Target, the arsenate reductase ArsC from a Chloroflexota bacterium: MTAVATAPARILVLCTGNSCRSIMAEALFRELGDGRVVVQSAGSAPAGRINPRTEQVLDEAGIDHGWARSKSMSEFLDRQFDHVITVCDNAAEACPVFPGPAIRTHWSIPDPALATGAEEEQLVVYRSAMADLRGRIADFLARLDG

Starting antibody Fv, with VH and VL each numbered sequentially: VH: EVQLQESGPSLVKPSQTLSLTCSVTGDLITELGWSWIRKFPGNKLEYMGYINVFGKIKYHPSLKSRISITRDTSKNQYYLQLNSVTTEDTATYYCARFSNFYWGQGTSVTVSS VL: DIVLTQSPATLSVTPGDSVSLSCRASQSVGYQLHWYQQKSHESPRLLIKYDDTLQSGIPSRFSGSGSGTDFTLSINSVETEDFGMYFCQQSKDKLLTFGGGTKLEIK

Here is the predicted structure of the unmutated complex.
């Protein structure tokens, strides 16, 4: 009995603005996925621009994000996904709901765009969000294999 | 505070391999991306390539056949090798954090017989 | 790769003048355009990141503007320490590229 090659898992990652957390997640999935996933991200109320602090923390890690665009989840309503992951903080915001039969996962992550203070103090919050997502994505990808 | 210091030979003969070391203090090299850049006589800057937080590498296409960037996490150092050098590789070489917000002091390398 | 064209190549000014340096990209880089100053025998110094974010320790007479393909570095009331080379750099494509530079020199 030989293994049959499988198509990559189709993943949609959602937050409100699609400028911080879901962009970080899409970037991390693209870097760590190794052909196992095809990922998109979107927002319920897209900001229209990637947050510069998000771009900076991805840049300093050397993670490609040239493909990144702030997108409405309405662009994806007629597509099929295997997984829908929300990366918002239910205690502090209304998390998007996406219709359809996908397996749903929720990662409660505070919105780094709410950070205050000097730029470097704010960047610490963005780095923390990315580190949290990195751990969750690594775990997610490991379970996908097993 | 992050500090980057280049070290290596100042003179290399044509057809040989240029080998440079960047020593990093103030950050762990596994937590960031790191790059090599050179400045030619006449002030032209060329981005050579980088190694990212996951150890993945990307090189400038014009150098792809001759360049290697590696790291040693136990020494907190990363390295440049440039094979088959010619006099056109004479430049000041800089290590820098990706995407070039912090730069080392630079090291001048002459390729000559 | 993304080509950055800086103009003018040389700009001769008297201290106190206000100047604008241009950087044009061969394709859109969004806001991922950064400005550096390099004085003789020094490493490049970051002035502005992500189009318009002024770096700590850089005088407020420096500012950046633009988006997409057209970017400007402005210096209000040039001071004698401002003379030197200015480079733009994009990070939209992971094949990072630099502009050819503008030399700001005393008239």

Every structure and change in binding described here is computed, and none has been measured.

## Round 1

What happens with VH K56H and VL Y50H? In the starting design, our first reference, VH Lys56 bonds to the backbone of the target's Glu31 and forms a salt bridge with Asp34. VL Tyr50 lies against the target's Glu55 and Gln56, hydrogen bonding to Gln56 and Asp59.

Predicted binding is weaker. VH His56 bonds to Glu31 but drops the salt bridge, and VL His50 only grazes Gln56. Histidine, shorter and mostly uncharged, probably replaces neither side chain well.

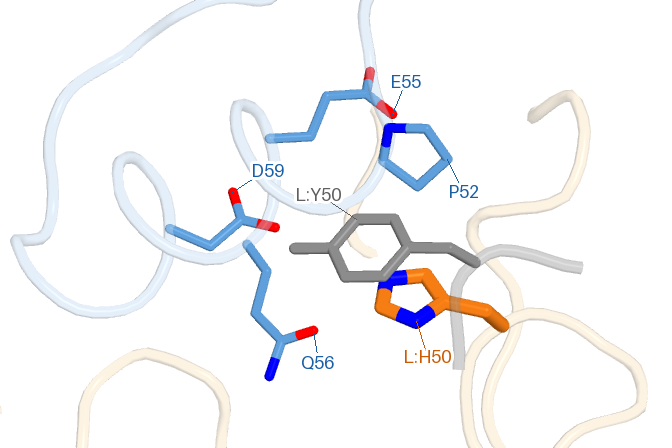
VL Y50H beside the target's Glu55, Gln56 and Asp59, with the old side chain gray, the new one orange and target residues blue. Here and below, any dashes link polar atoms that lie close in one sampled model; some don't hold up in repeat predictions, and the text doesn't count them.

## Round 2

How do VH G33P/S99R and VL Y31N/S91D fare? VH Gly33 makes a backbone-to-backbone hydrogen bond with the target's Glu60. VH Ser99 touches the target's Asp59, VL Ser91 bonds to it, and VL Tyr31 meets the target's Arg49.

The calculation disfavors them, and the binder shifts. Proline has no amide hydrogen to donate, and the Glu60 bond disappears. VH Arg99 hardly reaches Asp59, and both new VL residues lose contact, Asp91 perhaps repelled by the target's Asp59.

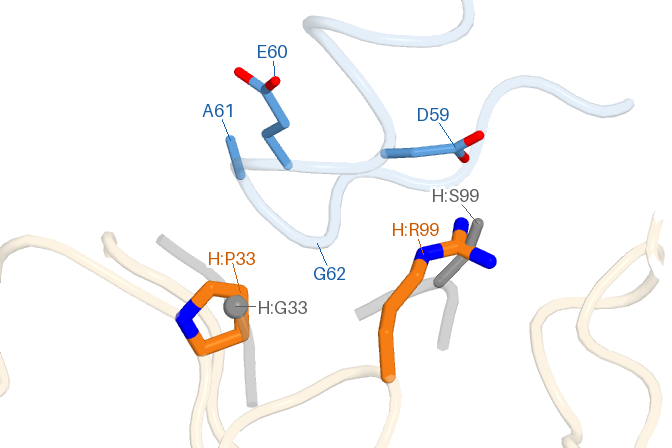
VH G33P/S99R near the target's Asp59, Glu60, Ala61 and Gly62.

## Round 3

What about VH L32F with VL S91N? VH Leu32 rests against the target's Glu60, and VL Ser91 hydrogen bonds to the target's Asp59.

This is a predicted gain, and the variant becomes the reference. Both contacts persist, and VH Arg97 gains a salt bridge with Glu60, though VH Ser99 loosens from Asp59. The ring may cover Glu60 better, while asparagine remains a hydrogen bond donor, but their contributions cannot be separated.

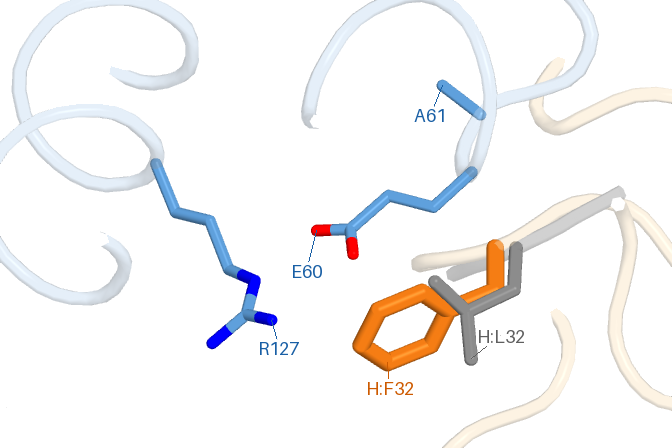
VH L32F with the target's Glu60, Ala61 and Arg127.

## Round 4

What follows from VH F54Y/F101S and VL Y50A? VH Phe54 sits among the target's Leu28, Glu31, Leu32, Ile63 and Arg134. VH Phe101 has no steady contact, and VL Tyr50 touches the target's Gln56 and bonds to Asp59.

A large predicted loss follows. VH Tyr54 keeps the same neighbors and VH Ser101 stays clear, but VL Ala50 touches nothing, and VL Lys49 loses its salt bridge to the target's Glu119. Removing the VL tyrosine is a plausible cause, though a hydroxyl in the largely nonpolar patch may also cost something.

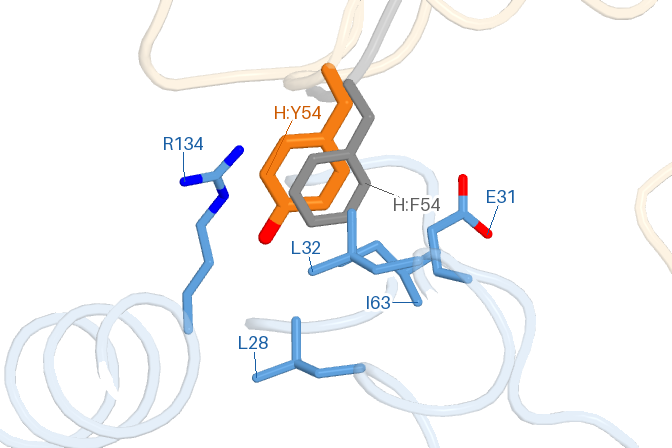
VH F54Y among the target's Leu28, Glu31, Leu32, Ile63 and Arg134.

## Round 5

How does the design respond to VH G33L/F54W/F98N and VL T53G? VH Gly33 bonds to the target's Glu60 backbone, VH Phe54 occupies the patch around its Leu32, and VH Phe98 touches its Gly62. VL Thr53 just brushes the target's Glu119.

The edits are predicted to impair binding severely. No reliable complex emerges, so contacts cannot explain the result. One possibility is crowding where leucine replaces glycine so near the target's backbone.

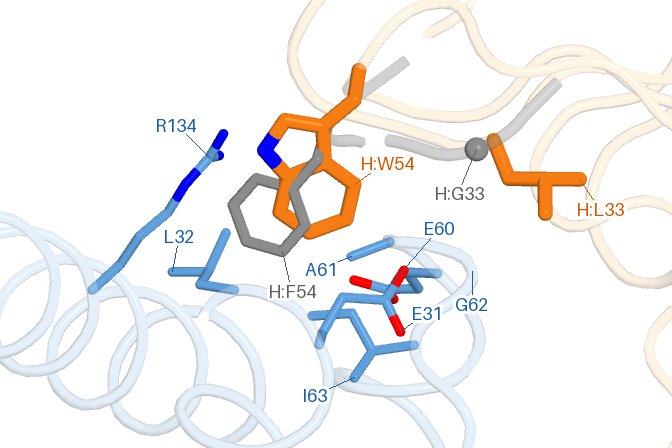
VH G33L/F54W with the target's Leu32, Glu60, Ala61, Ile63 and Arg134.

## Round 6

What do VH F32W/G33E/N52Y and VL Y31L do? VH Phe32 and Gly33 meet the target's Glu60, and VH Asn52 hydrogen bonds to the target's Glu31 and Gly62 backbone. VL Tyr31 grazes the target's Arg49.

Predicted binding is far weaker, and the binder's placement is uncertain. Extra bulk at these close contacts may not fit, and the new glutamate would approach an already acidic surface.

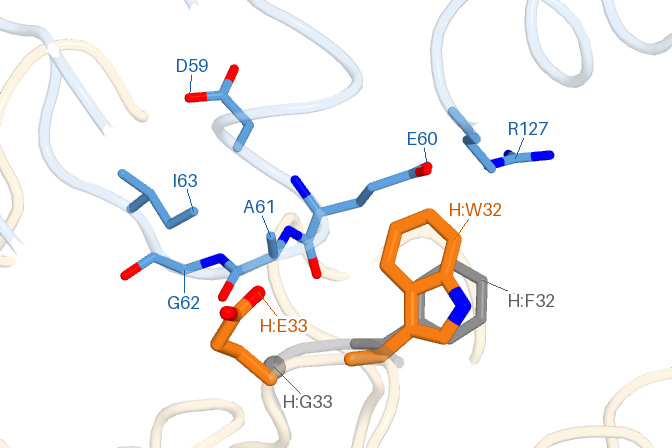
VH F32W/G33E overlaid near the target's Asp59, Glu60, Ala61 and Arg127.

## Round 7

Where do VH F101E and VL Y50W lead? VH Phe101 makes no lasting contact, while VL Tyr50 touches the target's Gln56 and bonds to Asp59.

They lead to a predicted loss. VH Glu101 remains out of contact. VL Trp50 spreads over the target's Pro52, Glu55 and Asp59 and gains bonds to Arg49 and Pro52, but loses the Asp59 bond. VL Lys49 switches from the target's Glu119 to Asp59. The new contacts apparently do not repay this rearrangement.

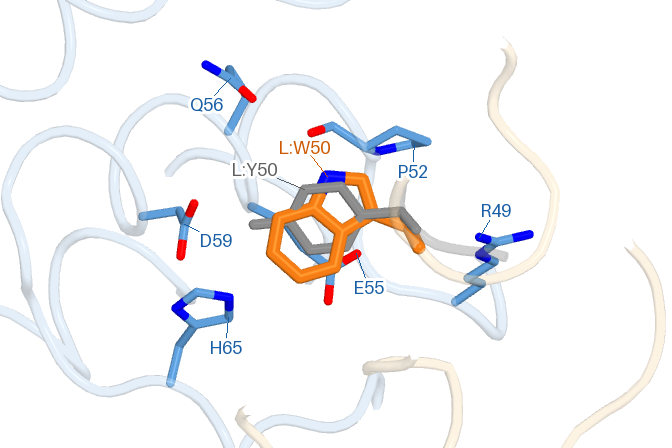
VL Y50W overlaid with the target's Arg49, Pro52, Glu55, Gln56 and Asp59.

## Round 8

What comes of VH V53I/K58Y/S99P? VH Val53 bonds to the backbone of the target's Ala61 and touches Ile63. VH Lys58 has no steady partner, and VH Ser99 skims the target's Asp59 and Glu60.

The calculation favors this set, which becomes the reference. VH Ile53 preserves valine's contacts, VH Tyr58 hydrogen bonds to the target's Glu31, and VH Pro99 settles against Asp59. VH Phe32 also reaches the target's Arg127. Adding contacts around an intact core probably helps, and proline may stiffen its loop.

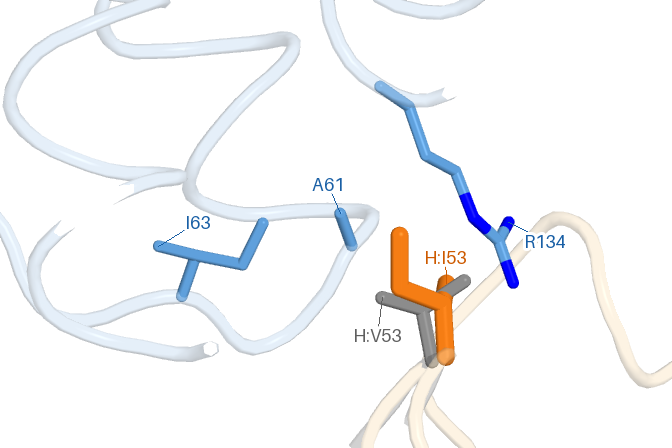
VH V53I beside the target's Ala61, Ile63 and Arg134.

## Round 9

What is the effect of VH G33A/N52G/I53V and VL N91G? In VH, Gly33 bonds to the target's Glu60, Asn52 to its Glu31 and Gly62, and Ile53 to its Ala61 while touching Ile63. VL Asn91 bonds to the target's Asp59.

They are predicted to be harmful. VH Ala33 keeps the backbone bond, so a methyl group seems to fit. However, the glycines give up the asparagines' hydrogen bonds and VH Val53 misses Ile63, which likely accounts for the decline.

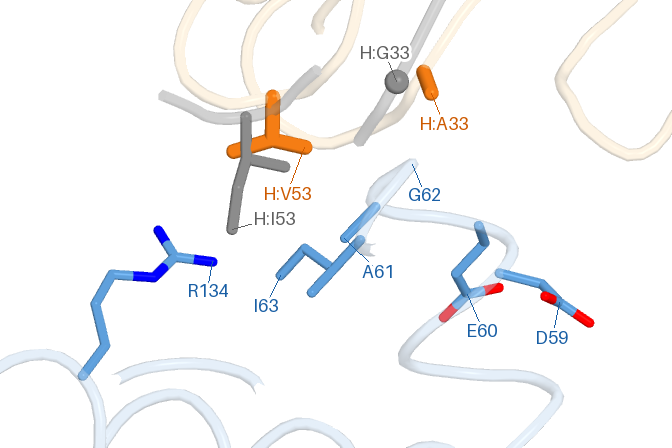
VH G33A/I53V along the target's Asp59 to Ile63, with Arg134.

## Round 10

How about VH T30F/F54Y/R97N with VL N91D? VH Thr30 grazes the target's Arg134, and VH Phe54 fills the patch beside it. VH Arg97 pairs with the target's Glu60, close to its like-charged Arg127, and VL Asn91 bonds to the target's Asp59.

The calculation strongly disfavors the combination and finds no dependable pose. Removing a positive charge and adding a negative one could be costly opposite these acids, but there are no contacts to confirm it.

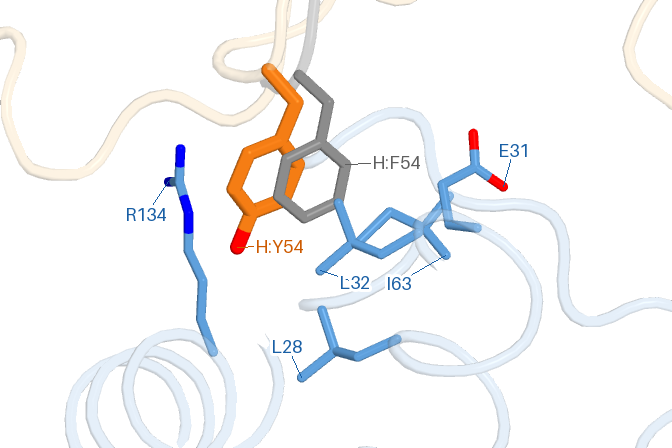
VH F54Y overlaid among the target's Leu28, Glu31, Leu32, Ile63 and Arg134.

## Round 11

What changes with VH Y50L/I53R/F54R? VH Tyr50 lies on the target's Gly62, VH Ile53 on its Ala61 and Ile63, and VH Phe54 in the patch around its Leu32.

Predicted binding drops sharply and the binder moves. VH Leu50 loses contact, and the hydrogen bonds from VH Gly33, Asn52 and position 53 vanish. VH Arg54 pairs with the target's Glu31, but both arginines sit near the target's Arg134. Repulsion and lost nonpolar packing probably outweigh that salt bridge.

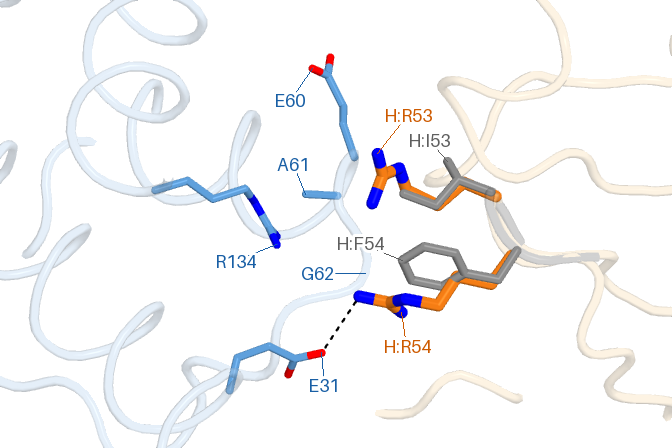
VH I53R/F54R overlaid with the target's Glu31, Ala61 and Arg134.

## Round 12

How do VH G33W/I53L and VL Y31S/K94N turn out? VH Gly33 bonds to the target's Glu60, and VH Ile53 contacts its Ala61 and Ile63. VL Tyr31 covers the target's Pro52 and bonds to Glu55, while VL Lys94 touches the target's Asp64.

The result is a large predicted loss. VH Trp33 trades the Glu60 bond for one to the Asp59 backbone, and VH Leu53 misses Ile63. VL Ser31 scarcely meets Pro52, though VL Asn94 stays on Asp64. VH Lys56 also leaves the target's Asp34. Tryptophan's bulk may disturb the close backbone fit.

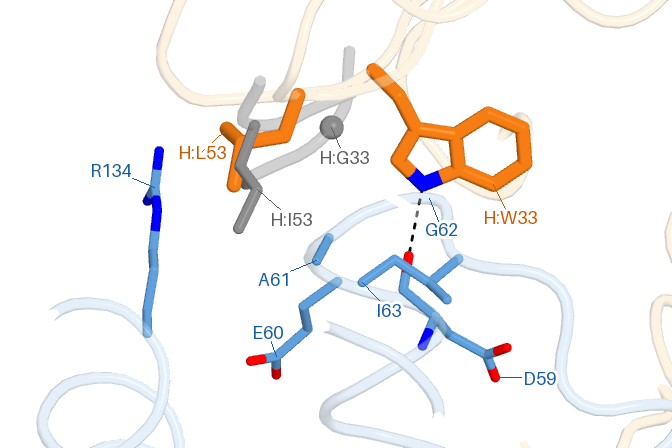
VH G33W/I53L near the target's Asp59, Glu60, Ala61, Gly62 and Ile63.

## Round 13

What results from VH F54L/F98M and VL Q32G/K94R? VH Phe54 occupies the patch around the target's Leu32, and VH Phe98 touches the target's Asp59 and Gly62. VL Gln32 bonds to that Asp59, and VL Lys94 rests on the target's Asp64.

The edits are predicted to improve binding, giving a new reference. VL Arg94 keeps Asp64 and adds a salt bridge to the target's Glu31. VH Leu54 holds the patch except for Leu28, VH Met98 moves onto Glu60, and VL Gly32 makes no contact. The salt bridge may outweigh the lost bonds, although no edit is tested alone.

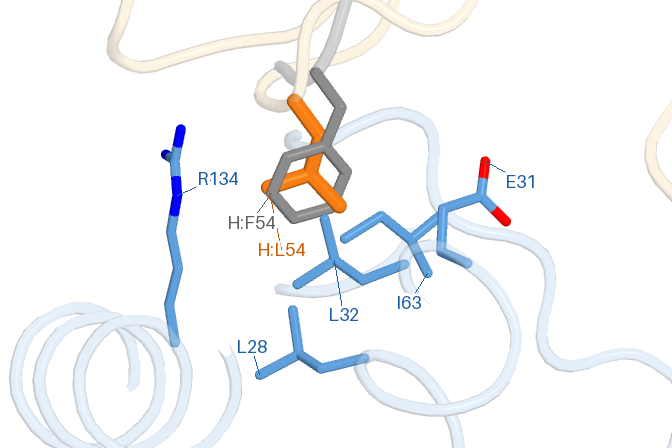
VH F54L among the target's Leu28, Glu31, Leu32, Ile63 and Arg134.

## Round 14

What do VH N52W and VL K92L bring? VH Asn52 bonds to the target's Glu31 and Gly62, whereas VL Lys92 only brushes the target's Asp64 and Gly66.

Predicted binding is much weaker, and the binder lands elsewhere. VH Trp52 meets the target's Gln80, Phe81 and Pro101, and VL Leu92 its Val97, Pro99 and Arg104. Tryptophan probably cannot fit the polar niche that asparagine occupied.

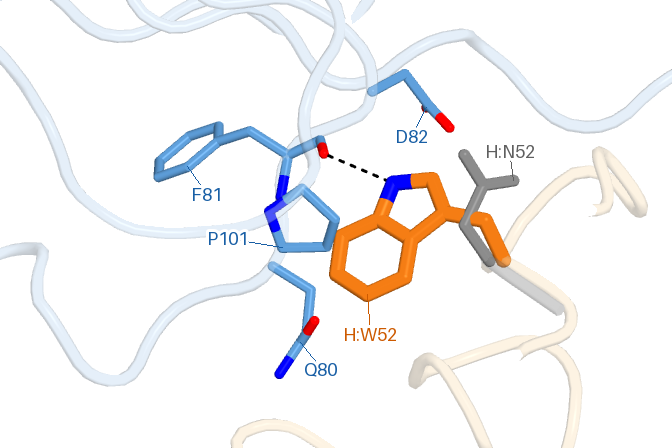
VH N52W overlaid with the target's Gln80, Phe81, Asp82 and Pro101.

## Round 15

How does the calculation treat VH T30D/L54F/P99Y and VL R94Y? VH Thr30 grazes the target's Arg134, VH Leu54 sits in the adjoining patch, and VH Pro99 touches the target's Asp59 and Glu60. VL Arg94 pairs with the target's Glu31 and touches Asp64.

It disfavors them. VH Phe54 regains Leu28, but VH Asp30 forms no salt bridge and VH Tyr99 keeps only Asp59. VL Tyr94 loses Glu31 and barely reaches Asp64, suggesting that arginine's charge matters there.

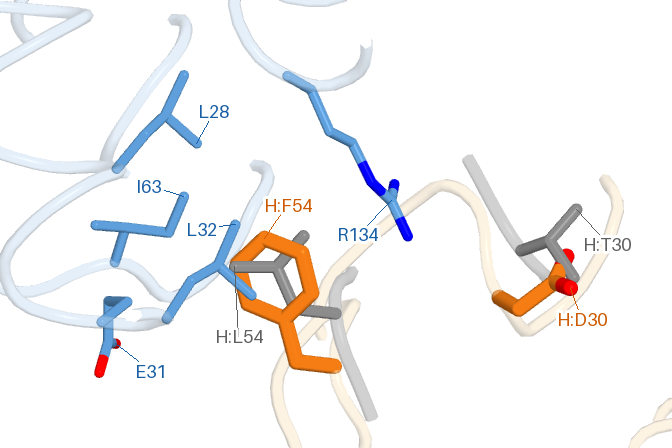
VH T30D/L54F near the target's Leu28, Leu32, Ile63 and Arg134.

## Round 16

What happens under VH G33I/P99H and VL R94K? VH Gly33 bonds to the target's Glu60, VH Pro99 lies against its Asp59 and Glu60, and VL Arg94 pairs with its Glu31.

They are predicted to be very harmful, leaving no trustworthy pose to inspect. Earlier references carried VL Lys94 and still docked, so suspicion falls more on the VH edits, especially the branched side chain at position 33.

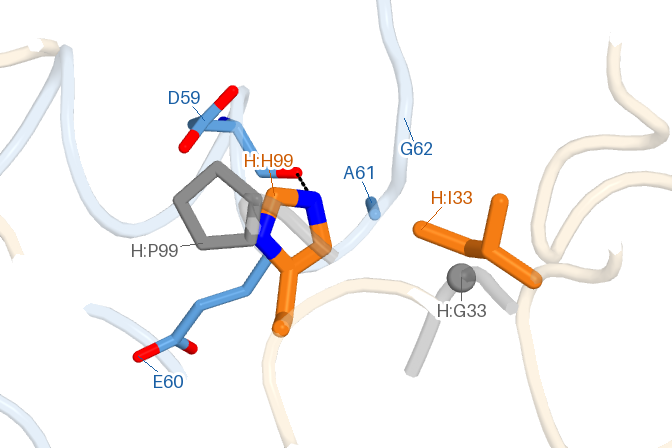
VH G33I/P99H beside the target's Asp59, Glu60, Ala61 and Gly62.

## Round 17

What about VH M98Y with VL K49N/N91K? VH Met98 touches the target's Glu60. VL Lys49, a framework residue, pairs with the target's Glu119, and VL Asn91 bonds to the target's Asp59.

This is a predicted loss. VL Lys91 gains a salt bridge to Asp59, but VL Asn49 loses Glu119. VH Tyr98 moves to Asp59 and Gly62, and VH Pro99 leaves Glu60. The new ion pair seems insufficient to offset these changes.

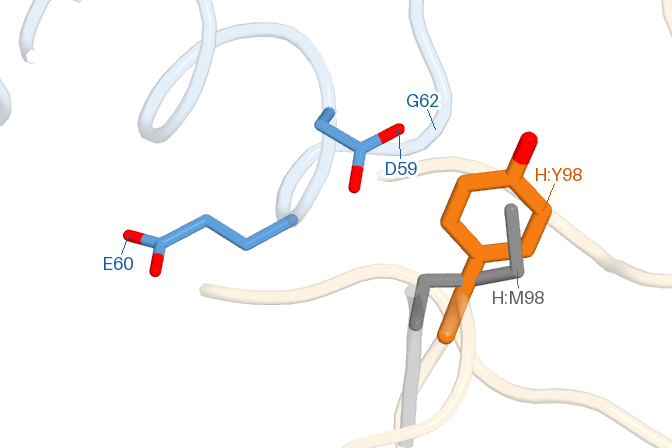
VH M98Y with the target's Asp59, Glu60 and Gly62.

## What the predictions favor

The best design comes from round 13 and carries VH L32F/V53I/F54L/K58Y/F98M/S99P and VL Q32G/S91N/K94R. Its interface is confidently modelled, and its predicted binding is far stronger than the starting design's.

Final sequence: VH: EVQLQESGPSLVKPSQTLSLTCSVTGDLITEFGWSWIRKFPGNKLEYMGYINILGKIYYHPSLKSRISITRDTSKNQYYLQLNSVTTEDTATYYCARMPNFYWGQGTSVTVSS VL: DIVLTQSPATLSVTPGDSVSLSCRASQSVGYGLHWYQQKSHESPRLLIKYDDTLQSGIPSRFSGSGSGTDFTLSINSVETEDFGMYFCQQNKDRLLTFGGGTKLEIK

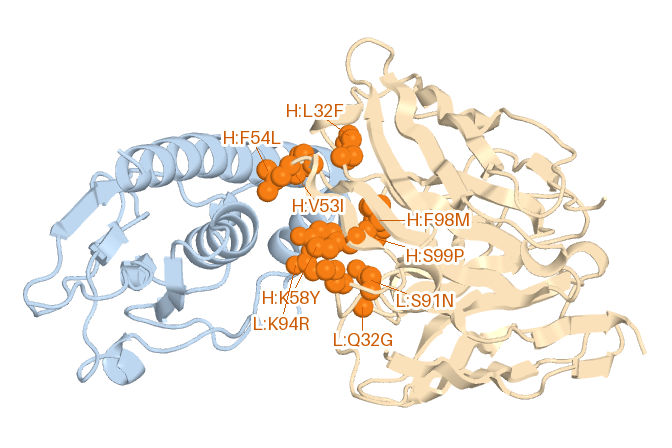
The final complex, with the target pale blue, the binder pale orange and side chains that differ from the start as orange spheres.

Because edits came in groups, these preferences are inferences. The predictions favor a close fit along the target's Asp59 to Ile63, with backbone bonds from VH Gly33 and Ile53 and a compact, polar VH Asn52. VH Phe32, Met98 and Pro99 cover the target's Glu60, and VH Tyr50 covers its Gly62. The patch around the target's Leu32 and Ile63 suits a nonpolar leucine or phenylalanine at VH 54.

The target's acids favor donors and positive charges: VL Tyr50 and Asn91 for Asp59, VH Tyr58 and VL Arg94 for Glu31, VH Lys56 for Asp34, and VL Lys49 for Glu119.

The predictions argue against bulk at VH 33 or 52, arginines at VH 53 and 54 beside the target's Arg134, an acid at VL 91, and replacing VL Tyr50.